# Editing a nanobody against an Enterococcus faecalis regulator

The nanobody covered a mostly helical surface of its target, a helix-turn-helix transcriptional regulator from Enterococcus faecalis. Hydrophobic and polar side chains ran along this patch, with an acidic residue at either end and a helix-to-loop turn alongside.

Target sequence: MSKNFSDSTLLKSLRLERKMSQKKLAELAGISQSALAKYEKGTRNISNELDSALSKVLNVDTLLQGQTDELMTLINQLLSYQEINNLSNKELALKIGIDEASLSRVFNGKHKPSKAVQQKFIAFLSDDGKEILMKIATKSV

Starting nanobody: QVQLVESGGGLVQPGRSLRLSCAASGYKVGKYVMAWYRQAPGKQRELVASIFRGGGTYYADSVKGRFTISRDNGKNTVYLQMNSLKPEDTAVYYCNVFGSGYWGQGTQVTVSS

Computed backbone of the complex, before any changes:
Amino acid sequence: MSKNFSDSTLLKSLRLERKMSQKKLAELAGISQSALAKYEKGTRNISNELDSALSKVLNVDTLLQGQTDELMTLINQLLSYQEINNLSNKELALKIGIDEASLSRVFNGKHKPSKAVQQKFIAFLSDDGKEILMKIATKSV
Amino acid sequence: QVQLVESGGGLVQPGRSLRLSCAASGYKVGKYVMAWYRQAPGKQRELVASIFRGGGTYYADSVKGRFTISRDNGKNTVYLQMNSLKPEDTAVYYCNVFGSGYWGQGTQVTVSS
């Protein structure tokens, strides 16, 4: 399941369920009808900012569902940071600002992180020069 | 240097099984979230399955119950067991480490009667 197809399918289904035209939903969300058409076809990615606007209009928590490439990339970037800096889960969780159990569940695939936790991941990687951490650590332990 | 080599694809009839392998070098498959993707002609690459450091797995709805992702850390290899194959499973299959930018050639799976 690709992130783009899953999000665009949900978006279109919710709009049709609420009996809205593309024009009407676009007006309420503050975008052009042509932009909405691209999002519904999956040819243009739904940003977090746009997700917030559309989700409010459609009365759902989020359109960004399932495991996305960006989420899995964030997780691997955190794992790479942890390995390069020789950090425990406890030490990394403290740096990110979440509890250790939450980080462990995410790393082990037991729990999808909430939108709030994902935003903390993004903020942490931005603050510590995330460009250096965009690559998987290649050094063997 | 990271290298990923997919194998095990082929032409099979609907209802049959295939097991794909992804042999990795340059990093440990057990330390990162690993994934299988597929790309059918004219379509975007889509996530099929992923496996986490602690053994947790996720599957696309279209393959749940039919496909199983696994790994062997000693062989540094990730597998995709594909059962009850359907024509819509026809695609080139790729393994990947999320965020790595390293992609192999992929392995072709064709399901046709």

Numbering is sequential along each chain and follows no antibody scheme. At the start, the nanobody's CDR1 lay over the target from I75 to E83, CDR2 reached the turn at target N108 and G109, and CDR3 sat against target D69, M72 and T73.

All structures and binding changes here were computed, not observed in experiments. Each mutant was made from, and compared with, the best design so far, called the working design.

## 1. S50L

With S50L, computed binding went down. This framework serine had hydrogen-bonded to target Q67. Leucine is bulkier and cannot make that bond, either of which may have mattered, but the mutant could not be placed reliably on the target.

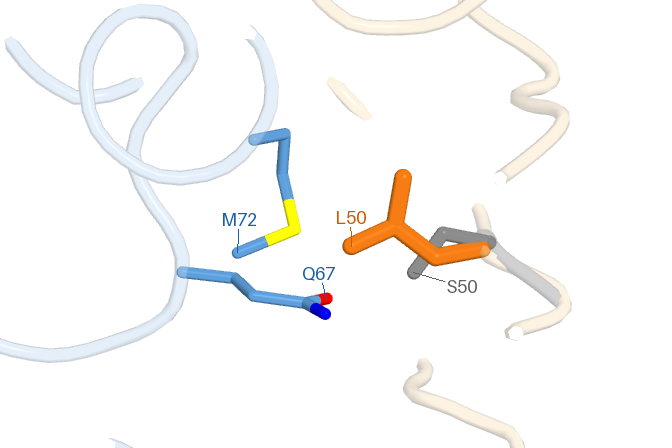
S50L near target Q67 and M72, laid onto the earlier pose, with the old side chain gray, the new one orange and target residues blue. These views use one predicted model apiece and draw its polar contacts as dashes; the discussion ignores those that don't recur across predictions.

## 2. G54L and G99L

The calculation disfavored G54L with G99L. In CDR2, G54 had grazed target F107 and N108, while in CDR3 the G99 backbone had hydrogen-bonded to target T73. Leucines might crowd these sites or restrict the loops, though no dependable complex emerged to show it.

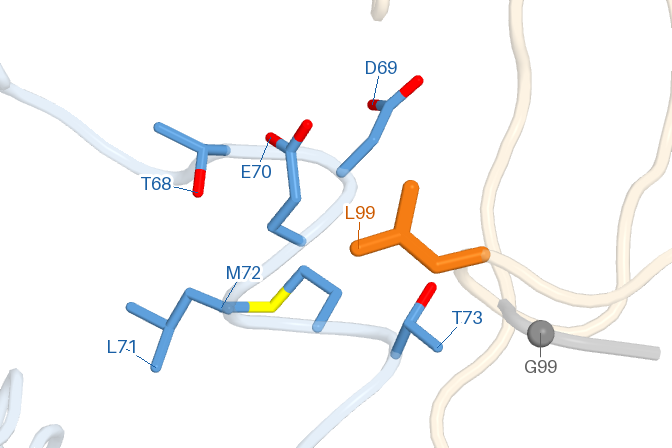
G99L on the earlier pose, beside target residues T68 to T73.

## 3. F52L and G54Q

Combining F52L and G54Q in CDR2 reduced predicted binding. The F52 ring had rested against target Q67, M72, N108 and G109, a spread that leucine would probably cover less well. The mutant's placement was uncertain, and replacing the glycine could also have contributed.

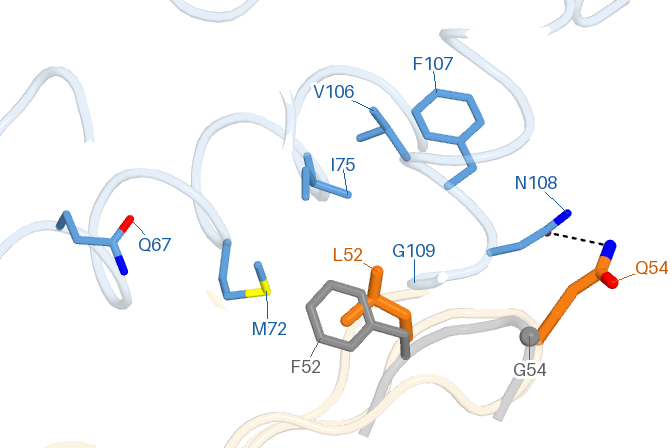
F52L and G54Q with target Q67, M72, N108 and G109.

## 4. K31Y and R53F

K31Y with R53F made the nanobody far less likely to bind, by the model. K31 in CDR1 had formed a salt bridge with target E83, and R53 in CDR2 a hydrogen bond with target Q82. No trustworthy structure resulted, but trading positive charges for aromatic rings near a glutamate is a plausible cause.

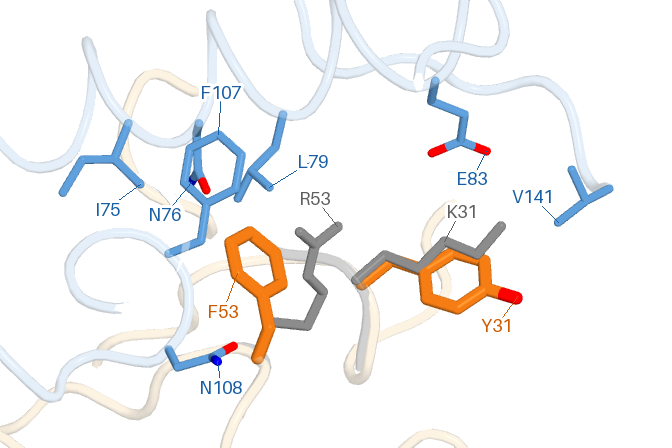
K31Y and R53F on the earlier pose, near target L79, E83 and F107.

## 5. G54L

On its own, G54L lowered computed binding, so this edit was harmful even without G99L. The model settled on no clear binding mode. Glycine's small size or backbone freedom may suit the close approach to target N108.

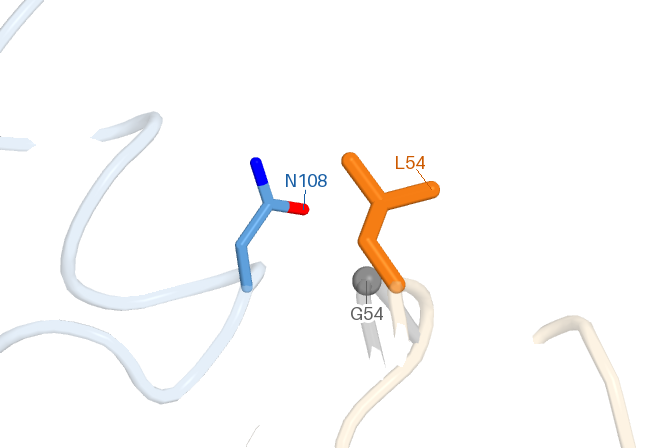
G54L beside target N108, laid onto the earlier pose.

## 6. F98W

Predicted binding was reduced by F98W in CDR3. The phenylalanine had lain against target D69 and M72, its backbone hydrogen-bonded to target N76. The larger indole may not have fitted, although there was no reliable complex to inspect.

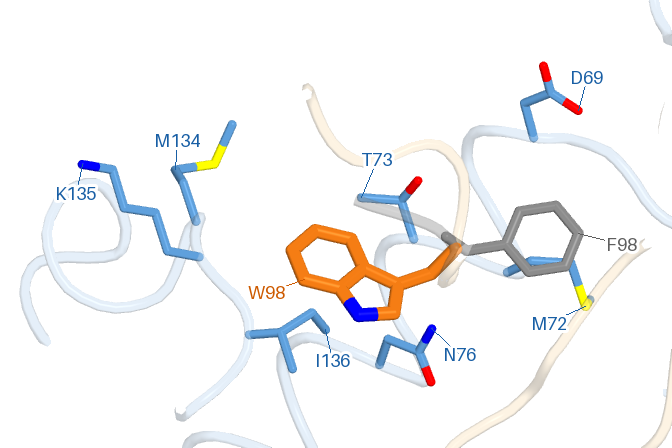
F98W on the earlier pose, among target D69, M72, T73 and N76.

## 7. R53T and V97F

R53T with V97F left predicted binding essentially unchanged, and neither was kept. The nanobody shifted, and T53 exchanged arginine's bond to target Q82 for packing against target L79 and hydrogen bonds to the target F107 backbone. In CDR3, F97 lost valine's contact with target I136 and only brushed target N76 and L133. Gains and losses may have cancelled.

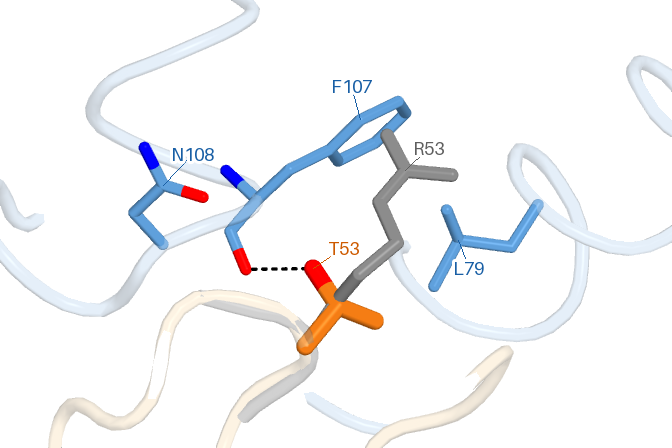
R53T with target L79, F107 and N108, the old binder laid onto the new pose.

## 8. R53Q

Computed binding went up with R53Q, which entered the working design. The bond to target Q82 disappeared, and the repositioned nanobody made a backbone-to-backbone hydrogen bond from Q53 to target F107. Threonine had done likewise, suggesting that a polar residue shorter than arginine lets CDR2 approach this helix end.

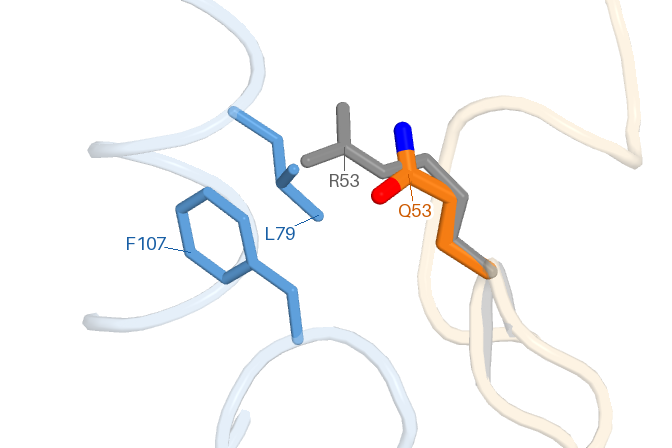
R53Q near target L79 and F107, shown in the new pose.

## 9. Y58N

Y58N made little difference to predicted binding and was not carried forward. The CDR2 tyrosine had leaned on target Q67, whereas asparagine scarcely reached target M72. As the nanobody moved, its Q53 gained packing against target L79, perhaps compensating for the lost ring.

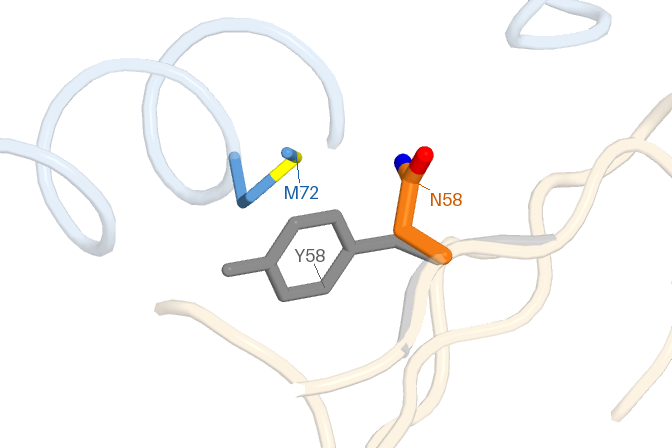
Y58N beside target M72, shown in the new pose.

## 10. K31R and F98V

The calculation strongly favored K31R with F98V, and both joined the working design. K31 had by then been only skimming target L79 and E83; the longer arginine packed against E83 and restored the salt bridge. V98 gave up target D69 but kept the contact with target M72 and the backbone bond to target N76.

The nanobody also resettled, bringing its V33 and L47 onto target M72 and its G54 backbone into a hydrogen bond with target N108. A smaller residue at 98 may have allowed closer seating, but neither edit was tested alone.

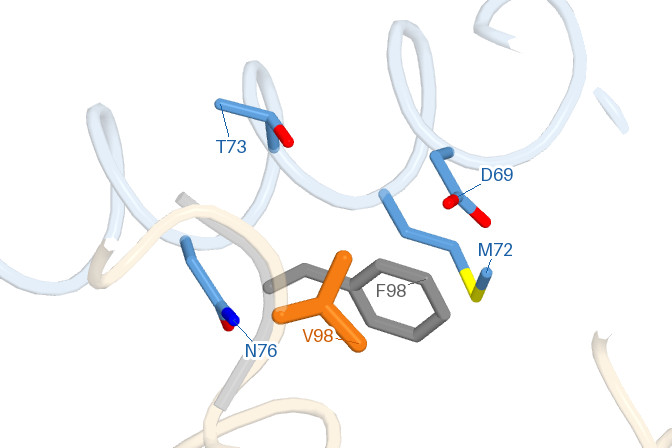
F98V in the new pose, with target D69, M72, T73 and N76.

## 11. R31D and G54S

Computed binding fell sharply with R31D and G54S. Aspartate put a negative charge where arginine had paired with target E83, and serine replaced the glycine bonded to target N108. Charge repulsion is a reasonable suspicion, but the complex was too uncertain to interpret and either edit could have been responsible.

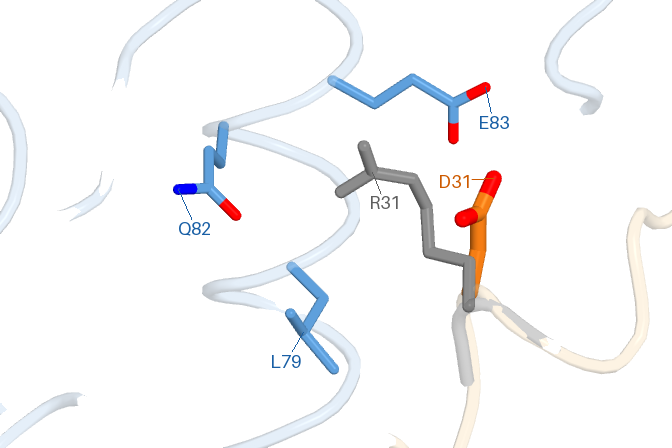
R31D on the earlier pose, facing target L79, Q82 and E83.

## 12. G54S

G54S alone was strongly disfavored by the calculation. In a shifted complex, serine touched target N108 and hydrogen-bonded to its backbone, replacing the bond from glycine's own backbone. These contacts do not explain so large a loss. Since every mutant lacking G54 fared worse, the loop may need a conformation that glycine adopts most easily.

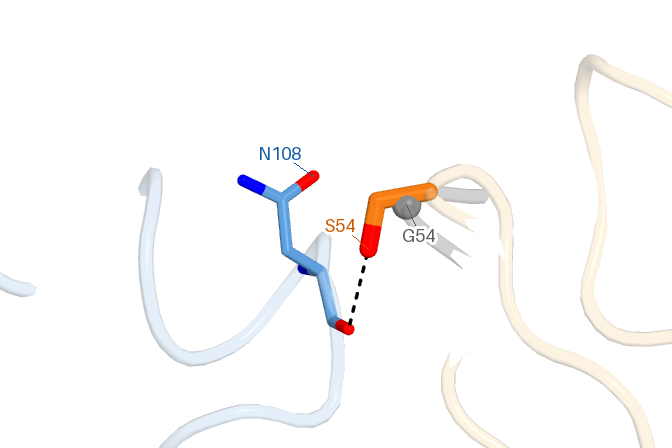
G54S next to target N108, shown in the new pose.

## 13. Y27N and R31Y

By the model, the CDR1 pair Y27N and R31Y was less likely to bind. Nanobody position 27 had no consistent target contact before or after. With the nanobody displaced, Y31 lay against target L79 and E83 and hydrogen-bonded to target Q82 and the L79 backbone. That may not have repaid the lost salt bridge, though an indirect effect of Y27N remains possible.

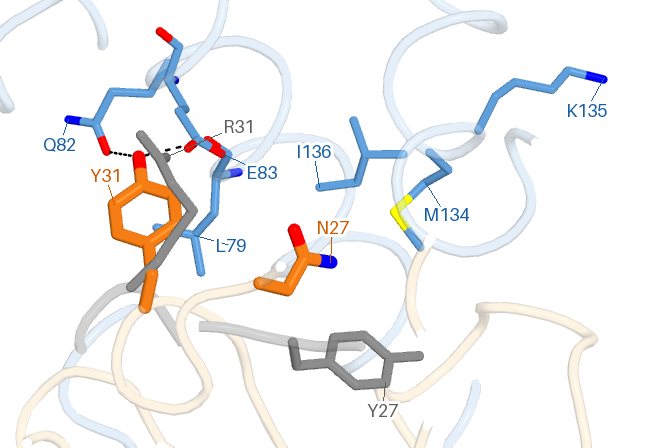
R31Y and Y27N with target L79, Q82, E83 and I136.

## 14. S50A and F52L

Together, S50A and F52L greatly reduced predicted binding. F52 had spanned target M72, N108 and G109, of which leucine retained only G109. The interface rearranged so that nanobody A50 and Y58 met target M72 while nanobody L47 left it. The new packing apparently could not replace the ring, although S50A may share the blame.

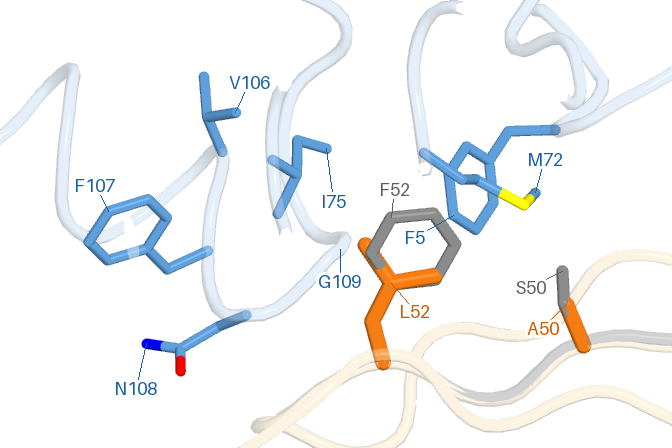
F52L and S50A in the new pose, near target M72, N108 and G109.

## 15. F52G and V98F

F52G with V98F sent computed binding far down, leaving no credible placement. Glycine removed the ring that linked target M72 to the turn, and the reversion at nanobody position 98 returned bulk beside that same methionine. Either could have disturbed the packing there.

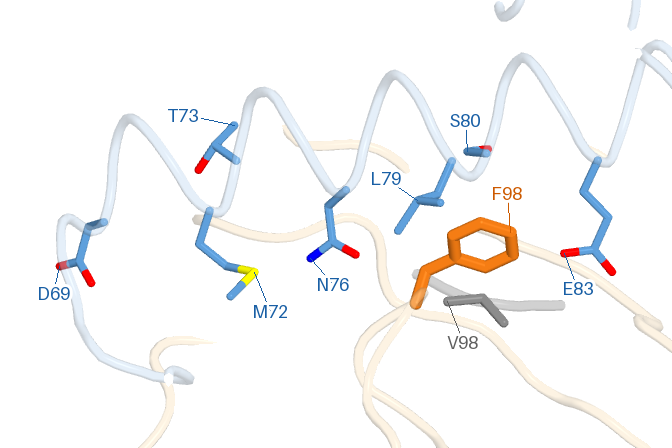
V98F among target D69, M72, T73 and N76.

## 16. F52Y and G56S

Predicted binding improved with F52Y and G56S, and the working design took both CDR2 edits. Tyrosine preserved the ring's contacts with target M72, N108 and G109. G56 had bonded backbone to backbone with target N108; serine still hydrogen-bonded to that backbone and added packing against target G109. The nanobody shifted, and its Q53 lost the backbone bond to target F107. Fuller coverage of the turn may explain the gain, which cannot be assigned to either edit.

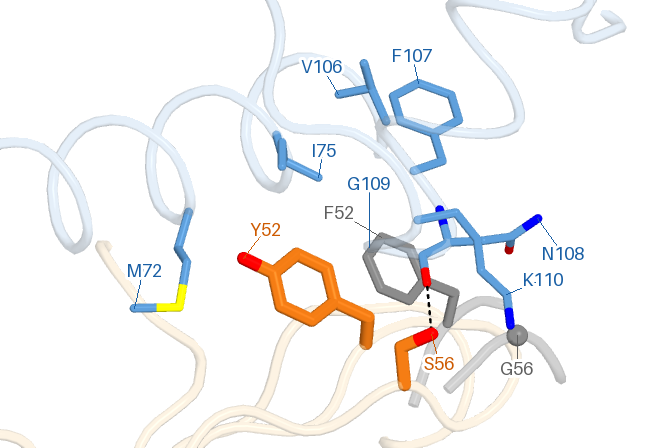
F52Y and G56S with target M72, F107, N108 and G109.

## 17. Y32F and V97D

The mutant carrying Y32F and V97D was disfavored by the calculation. Despite some movement, F32 in CDR1 still rested on target N76, L79 and S80, but without the hydroxyl it lost the hydrogen bond to target E83. D97, like the valine, hardly contacted target N76. The missing bond, the cost of partly burying a charge, or both could account for the decline.

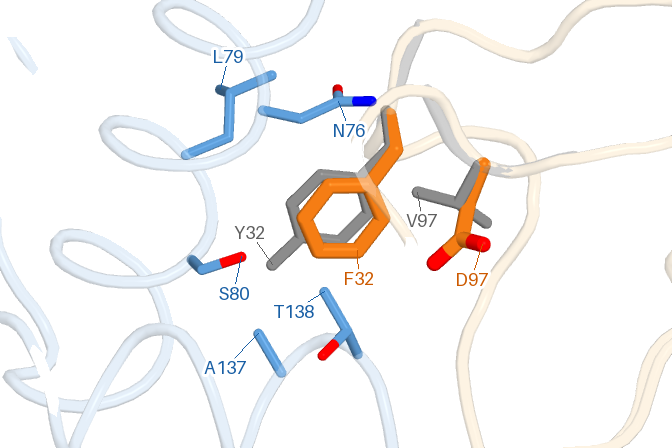
Y32F and V97D in the new pose, near target N76, L79 and S80.

## The final design and the target's preferences

The best design came from mutant 16 and carried K31R, F52Y, R53Q, G56S and F98V. Its predicted binding was greatly improved over the start, and its interface was modelled with confidence.

Final nanobody: QVQLVESGGGLVQPGRSLRLSCAASGYKVGRYVMAWYRQAPGKQRELVASIYQGGSTYYADSVKGRFTISRDNGKNTVYLQMNSLKPEDTAVYYCNVVGSGYWGQGTQVTVSS

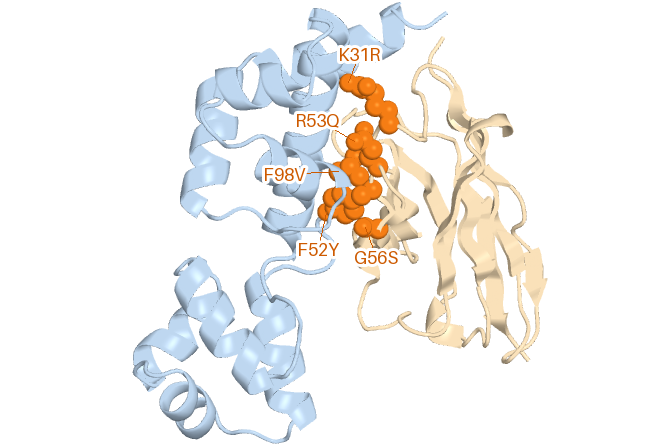
The final complex, with the target pale blue, the nanobody pale orange and side chains that differ from the start as orange spheres.

The predictions favor a binder that meets target E83 with a long, positive side chain at position 31 and a tyrosine at 32, whose ring also lies along the helix. Around target M72 they favor compact hydrophobic residues, as in binder V33 and V98, whose backbones hydrogen-bonded to target N76. At the target's F107 to G109 turn, they favor a CDR2 with an aromatic ring at 52, a neutral polar residue such as glutamine at 53, glycine at 54 and a small hydrogen-bonding residue such as serine at 56.

In the binder, the calculations argue against replacing G54, placing leucine at 50 or enlarging 98 to tryptophan. Less directly, because the evidence came from paired edits, they also argue against losing the positive charge at 31, removing the ring at 52, or combining loss of the hydroxyl at 32 with an acid at 97.